Designing a minibinder against 6-carboxy-5,6,7,8-tetrahydropterin synthase

The target is 6-carboxy-5,6,7,8-tetrahydropterin synthase: MFELKVKTRFAGAHRLTMVGQKCENLHGHNWQVEVCVKGPKLNDAGVLADFGDIKKAVRQVVDGDLDHKYLNELSVFEGMQPTSERIAVYIARQVQALLDENLPEKLQVSRVMAWESEDACAIYYPD

The starting design is an 86-residue minibinder: QSLEELLDEFMEADDFSDKQLENIAEKLKKAMKEMPEIIIPLEHAEDIILLYFRDKKEGPDDGFSKDDYLKIIKNSAEIVLKRMAQ

This is the structural model for those sequences.
């Protein structure tokens, strides 16, 4: 079993309301994103997958859908608050779909880490 | 002047002043009052500008540049304009 990790970042703003509390003020983060993919087999080149292909899939999701957005207004978060946890879930699902569609290797997103600061992250473990 | 034209002017300029950012916020506020069917992203665009001034007062940190805040405002305004065109 092998696992690869790629990192990227995006800038975004969100507003959260905690249960029983007033709505928080809008605030921005520079999210650091780490995406891990796993699989049991190396290909003919001796790699699990090309890092460039994984980076491309991750950046297509992050740069296309999330970067420089007010996340609360996005249709993908309709009816829910765009927490770091839900950002991690969204990235995992969209990256998995792109890997399945575009790569011959059988890869599974194993975890996504959404760092909202240097010292706090949400981690999503897909099934 | 359209909201999109206003934002394009500010995004194309090399230099921005705090007065220019306050002017964008004031024009967004007026647009919301004159066109009450323009509901949600304009309010949040004003809040995004206020976030810039808060971060500036609190000193240097991992905060956004002026260009970051203007990109967020422009993307929000484009979403509103698309929804209104439906």
């Amino acid at each position: 079993m092998f696992e690869l990790k790629v990192k990227t970042r995006f800038a975004g703003a969100h507003r959260l309301t905690m249960v029983g509390q007033k709505c928080e003020n809008l605030h921005g983060h520079n999210w650091q994103v780490e995406v891990c993919v796993k699989g049991p087999k190396l290909n003919d080149a001796g790699v699990l997958a090309d890092f460039g292909d994984i980076k491309k899939a991750v950046r297509q999701v992050v740069d296309g859908d999330l970067d420089h957005k007010y996340l609360n207004e996005l249709s993908v978060f309709e009816g829910m608050q765009p927490t770091s946890e839900r950002i991690a879930v969204y990235i995992a699902r969209q990256v998995q779909a792109l890997l399945d569609e575009n790569l011959p290797e059988k890869l599974q997103v194993s975890r996504v880490m959404a760092w909202e600061s240097e010292d706090a992250c949400a981690i999503y473990y897909p099934d | 002047q359209s909201l999109e034209e206003l934002l394009d002017e500010f995004m194309e300029a090399d230099d921005f002043s705090d007065k220019q950012l306050e002017n964008i916020a004031e024009k967004l506020k007026k647009a919301m009052k004159e066109m009450p069917e323009i509901i949600i992203p304009l309010e949040h665009a004003e809040d995004i500008i206020l976030l810039y001034f808060r971060d500036k007062k609190e000193g240097p940190d991992d905060g956004f540049s002026k260009d970051d805040y203007l990109k967020i405002i422009k993307n929000s305004a484009e979403i509103v304009l698309k929804r209104m065109a439906q």

The site spans the target's strand residues Ala11 to Arg15 and Leu26 to Asn30, a loop from Asp67 to Tyr70, and Glu73 on a helix. The binder meets it with helix 3, helix 4 and the loop between them. All structures and outcomes here are computed, not measured in experiments. Each trial makes one or two swaps in the working design, the best one so far.

1. What happens with R54A/S76T, in helices 3 and 4? Result: Predicted affinity falls. Binder Ser76 hydrogen-bonds to target Glu73, while binder Arg54 has no steady contact at this stage. Threonine keeps a hydroxyl but adds a methyl group, and alanine removes a charge. The variant cannot be placed reliably on the target, so its contacts are unknown and either swap could be responsible.

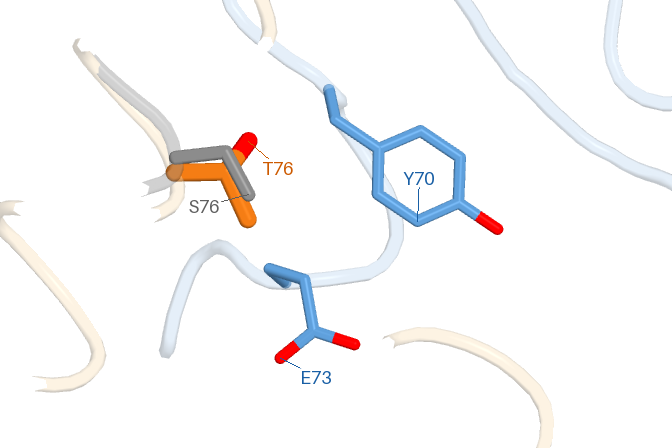
S76T beside target Tyr70 and Glu73, with the old side chain gray, the new one orange and target residues blue. Dashes in these pictures mark polar contacts in a single prediction; a bond that most other predictions lack is treated as absent in the text.

2. How does helix 4 respond to I72R/I79L? Result: The pair is predicted to weaken binding greatly. Binder Ile72 rests against target His68 and Tyr70, and binder Ile79 against target Glu73. A long, charged arginine may fit poorly where isoleucine meets those rings, but no dependable structure emerges, and the leucine could also contribute.

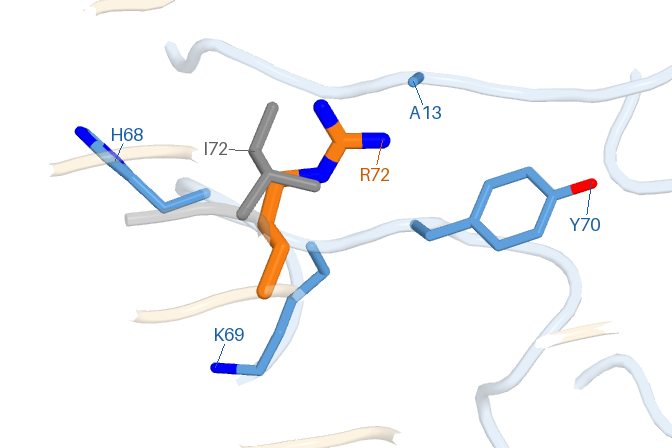
I72R with target Ala13, His68, Lys69 and Tyr70.

3. What comes of N23E/G63A, in helix 2 and the loop? Result: Predicted affinity rises, and both swaps enter the working design. Binder position 23 has no steady contact before or after, whereas the backbone of Ala63 gains a hydrogen bond to target Asn30. Elsewhere, binder Arg54 now hydrogen-bonds to the backbone of target Leu26, binder Ile72 reaches target Gly12, and binder Ile48 shifts from target Leu26 to Tyr70. Alanine, less flexible than glycine, may steady the loop, though neither swap is tested alone.

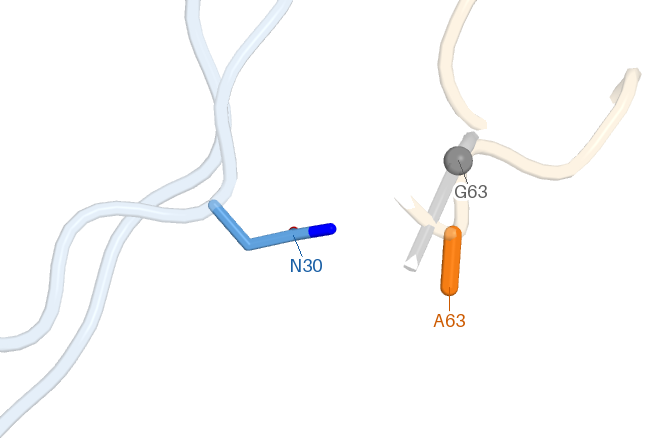
G63A beside target Asn30.

4. Where does D47S/N75L lead? Result: Predicted affinity falls sharply. Binder Asp47, in helix 3, forms a salt bridge with target Arg15 and a hydrogen bond with Tyr70. Binder Asn75, in helix 4, hydrogen-bonds to the backbone of target His68 and lies against Lys69. Serine lacks the charge and leucine the polar amide, so either loss might explain the fall, although the variant's placement is uncertain.

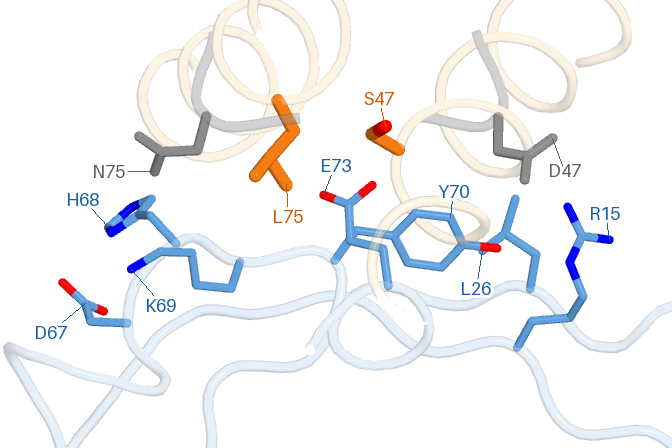
D47S/N75L laid onto the earlier design's pose, near target Arg15, His68, Lys69 and Tyr70.

5. What does R54E/I72V do? Result: Modelled binding is much weaker, with no trustworthy arrangement of the two chains. Glutamate cannot donate the hydrogen bond that binder Arg54 gives the backbone of target Leu26. Valine is shorter than binder Ile72 and may fill the space by target Gly12, His68 and Tyr70 less well. The two effects cannot be separated.

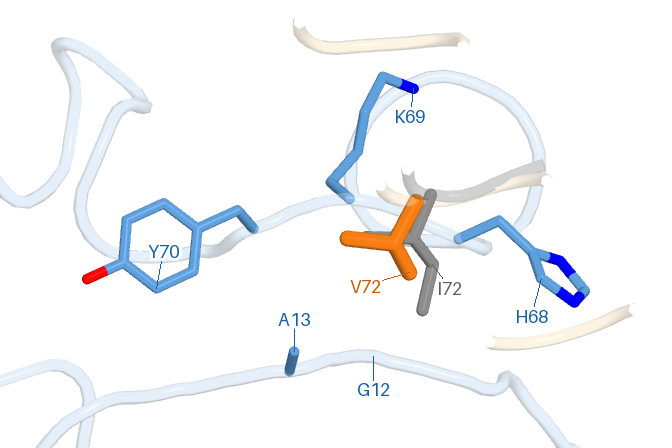
I72V with target Gly12, His68 and Tyr70.

6. How do two lysines, R54K/F64K, fare? Result: They are predicted to weaken binding severely. The binder's loop residue Phe64 lies across target Ala11, Gly12, Gly28, His29 and Asn30. Such a glycine-rich patch plausibly prefers a nonpolar cover to a charge. Lysine at binder position 54 may also miss the backbone of target Leu26, but the model is too uncertain to tell.

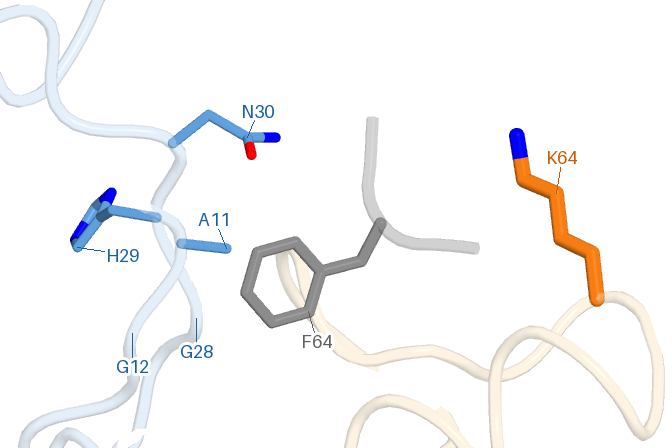
F64K laid onto the earlier design's pose, by target Ala11, Gly12, Gly28, His29 and Asn30.

7. What follows from E43K/L51H in helix 3? Result: Predicted affinity stays about level, and the swaps are not kept. Binder position 43 makes no steady contact either way. Binder Leu51 touches target Leu26 and His27, while histidine touches Leu26 and hydrogen-bonds to its backbone. That gain may be offset, since binder Arg54 loses its own bond to that backbone and binder Ile72 leaves target Gly12 and Tyr70.

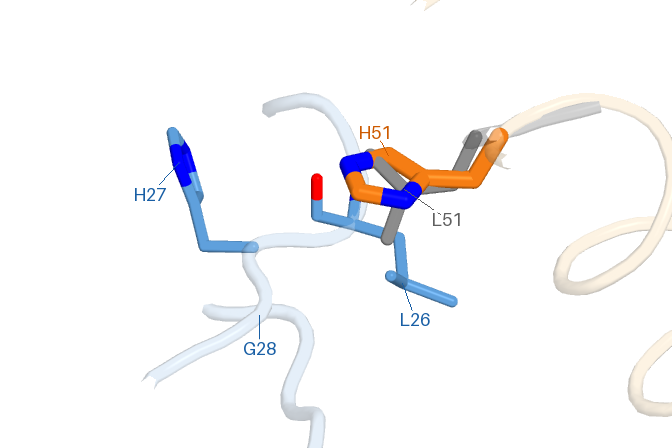
L51H beside target Leu26, His27 and Gly28.

8. What about K71N in helix 4? Result: Predicted binding is essentially unchanged, so the working design keeps Lys71. Asparagine leans on target His68 as lysine does, suggesting that this contact needs no positive charge. Binder His44 also gains a hydrogen bond to target Glu73, without evident benefit.

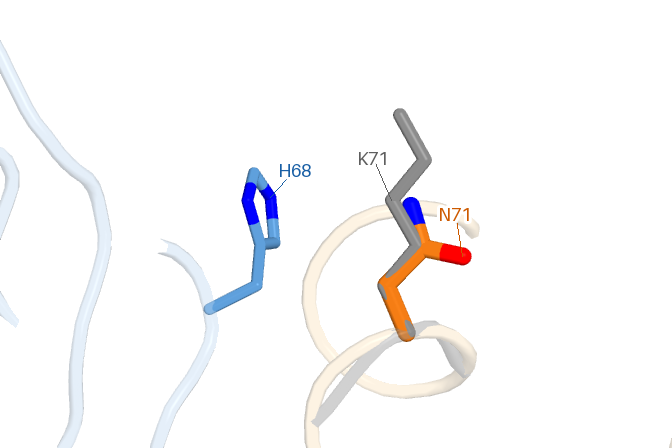
K71N beside target His68.

9. What is the effect of D68L in helix 4? Result: Predicted affinity drops steeply. Binder Asp68 both touches and hydrogen-bonds to target His68, which happens to share its number. Leucine has a similar branched shape, but its side chain cannot hydrogen-bond, and the variant finds no convincing position. This lone swap suggests that the polar pairing matters.

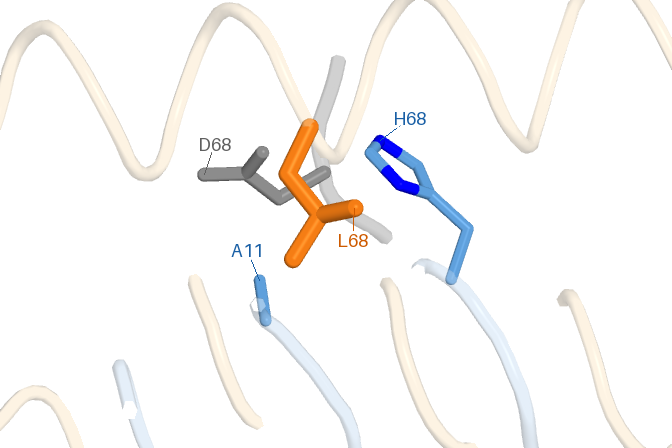
D68L with target Ala11 and His68.

10. How does D68H/S76R turn out? Result: This pair is predicted to weaken binding greatly. It alters two hydrogen-bonding residues, binder Asp68 opposite target His68 and binder Ser76 opposite target Glu73. Arginine might seem a natural partner for glutamate, but both replacements are larger and may not fit. Their contacts remain unresolved.

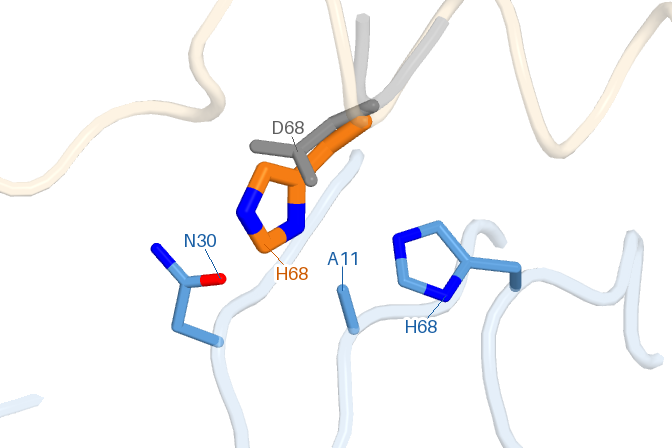
D68H with target Ala11, Asn30 and His68.

11. What happens with D47A/F64R? Result: Expected affinity is far lower, and no reliable complex emerges. Alanine cannot keep the salt bridge from binder Asp47 to target Arg15 or the hydrogen bond to Tyr70. Arginine brings a charge to where binder Phe64 covers the target strands around Gly28. Either change could be costly.

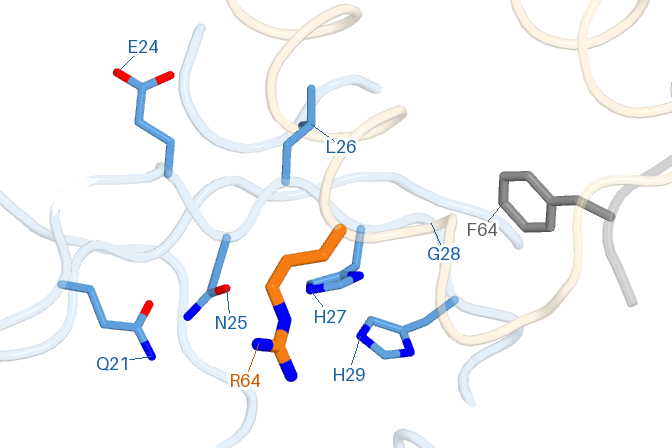
F64R laid onto the earlier design's pose, near target Glu24, Leu26, His27, Gly28 and His29.

12. What does H44R/L51H bring to helix 3? Result: It brings a large fall in predicted affinity and leaves the binder's placement in doubt. Binder His44 only grazes target Tyr70 and Glu73, while binder Leu51 meets target Leu26 and His27. Because L51H is tolerated alongside E43K in trial 7, suspicion falls on H44R, though the light contacts of His44 do not explain so large a loss.

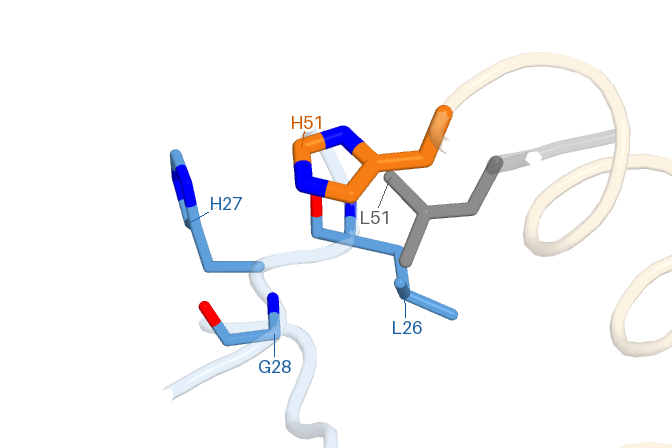
L51H with target Leu26, His27 and Gly28.

13. How does S76Y fare? Result: It is predicted to weaken binding. Tyrosine keeps a hydroxyl but carries it at the end of a bulky ring, probably too far out to reproduce the hydrogen bond from binder Ser76 to target Glu73. The new contacts are uncertain, but a preference for a small side chain also fits the threonine and arginine variants.

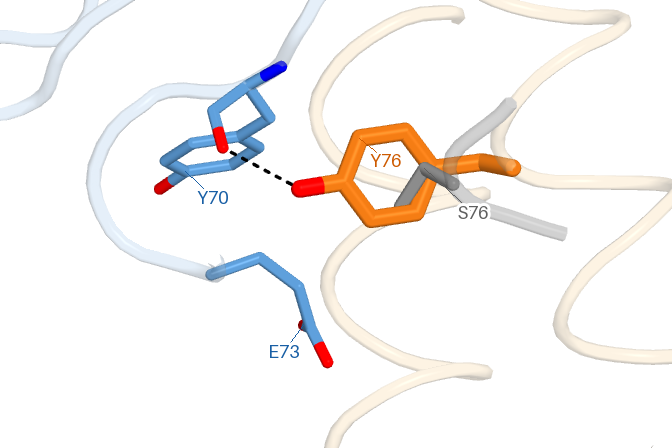
S76Y beside target Tyr70 and Glu73.

14. What comes of L51D? Result: Predicted affinity falls a long way, and the model settles on no clear binding position. Binder Leu51 sits against target Leu26 and His27. Aspartate there would probably have to shed water beside a nonpolar side chain, a cost that the largely neutral histidine of trial 7 would feel less.

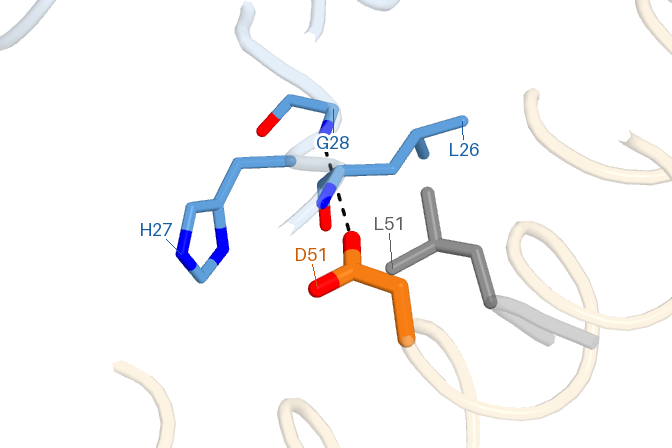
L51D beside target Leu26, His27 and Gly28.

15. Where does R54D/D68L lead? Result: Computed binding is much weaker, with no credible structure to inspect. The swaps remove the binder side chains that hydrogen-bond to the backbone of target Leu26 and to target His68. D68L alone already causes a large fall, so this says little about aspartate at position 54.

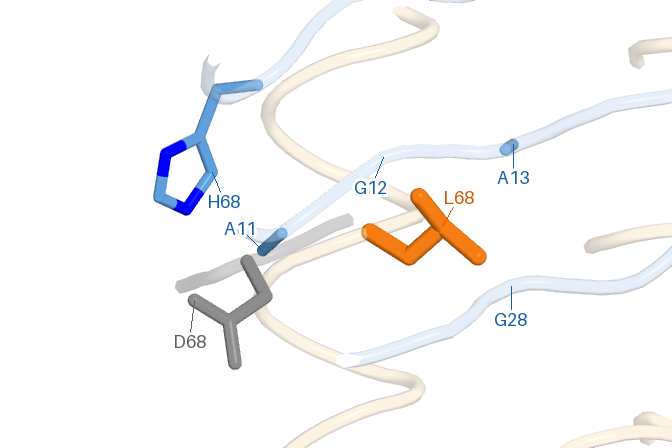
D68L laid onto the earlier design's pose, near target Ala11, Gly12, Ala13, Gly28 and His68.

16. What does E43Q/K71R do? Result: The pair is predicted to strengthen binding greatly, and both swaps join the working design. Binder Arg71 keeps lysine's contact with target His68 and adds a salt bridge to target Asp67, perhaps through its longer reach and broader charged tip. Binder position 43 still has no steady contact. The bridge is a plausible explanation, but K71R is not tested alone, and removing the charge of Glu43 may contribute.

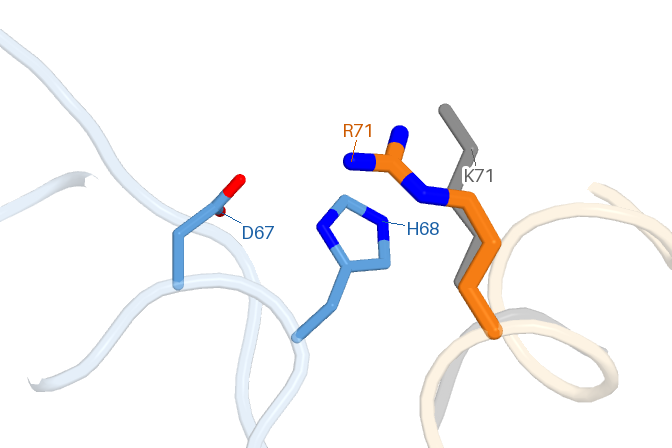
K71R with target Asp67 and His68.

17. What is the effect of L51A? Result: Predicted affinity holds roughly steady, and the working design retains Leu51. Alanine still touches target Leu26 but no longer His27. Binder Asp47 also loses its contacts with target Tyr70, and binder Phe64 its contact with target Asn30. Bulk at position 51 seems dispensable, which points to charge as the trouble with aspartate.

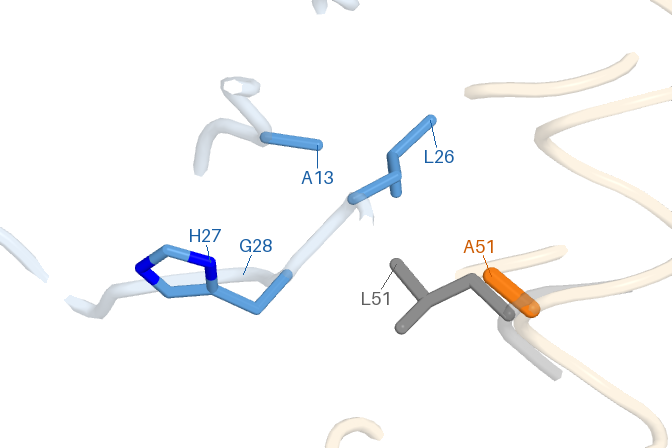
L51A with target Ala13, Leu26, His27 and Gly28.

18. How does the loop respond to F64L? Result: Predicted affinity rises, and Leu64 is carried forward. Leucine keeps phenylalanine's contacts with target Gly28, His29 and Asn30 but gives up Ala11, while binder Asp47 loses its hold on target Tyr70. A smaller nonpolar side chain may sit more comfortably here, but the contacts alone do not explain the gain.

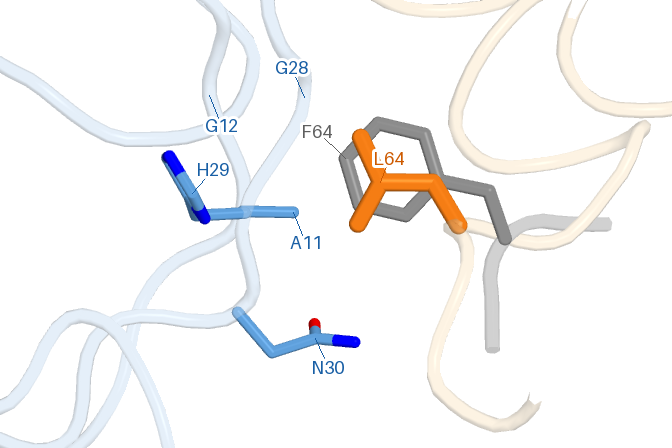
F64L with target Ala11, Gly12, Gly28, His29 and Asn30.

19. What follows from L64E? Result: The swap is predicted to weaken binding severely and is discarded. Binder Leu64 covers target Gly28, His29 and Asn30, whereas the glutamate variant cannot be positioned with confidence. Together with the lysine and arginine variants, this suggests that the patch disfavors a charge of either sign.

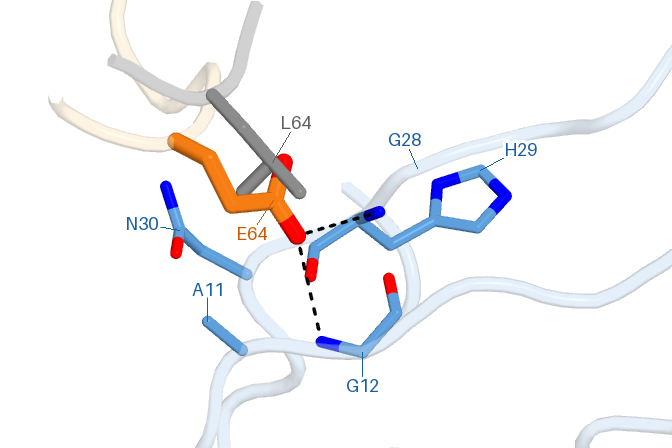
L64E with target Ala11, Gly12, Gly28, His29 and Asn30.

The best design comes from trial 18 and carries N23E/E43Q/G63A/F64L/K71R. Its interface is modelled with confidence, and its predicted affinity is far above that of the start.

Its sequence is: QSLEELLDEFMEADDFSDKQLEEIAEKLKKAMKEMPEIIIPLQHAEDIILLYFRDKKEGPDDALSKDDYLRIIKNSAEIVLKRMAQ

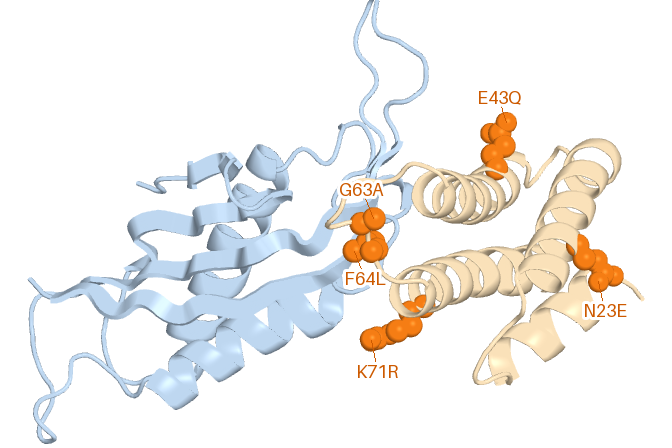
The whole final complex, with the target pale blue, the binder pale orange and the side chains that differ from the start as orange spheres.

The predictions favor a binder whose helix 4 follows the target's loop with well-matched polar groups. Binder Asp68 hydrogen-bonds to target His68, and the small binder Ser76 to target Glu73; single swaps support both choices. Binder Arg71 bridges to target Asp67, binder Asn75 bonds to the backbone of target His68, and binder Ile72 and Ile79 supply nonpolar packing, though the support for these comes from paired swaps.

On helix 3, the favored design has an acid at position 47 facing target Arg15, arginine at 54 bonding to the backbone of target Leu26, and histidine at 44 beside target Tyr70 and Glu73, again on paired evidence. Binder position 51 accepts leucine, alanine or, in one pairing, histidine. In the loop, the predictions prefer leucine to phenylalanine at 64, next to an alanine at 63 whose backbone bonds to target Asn30.

The changes to avoid, by these predictions, are a charge at binder position 64, an acid at 51, a bulky side chain at 76 and a nonpolar replacement for Asp68.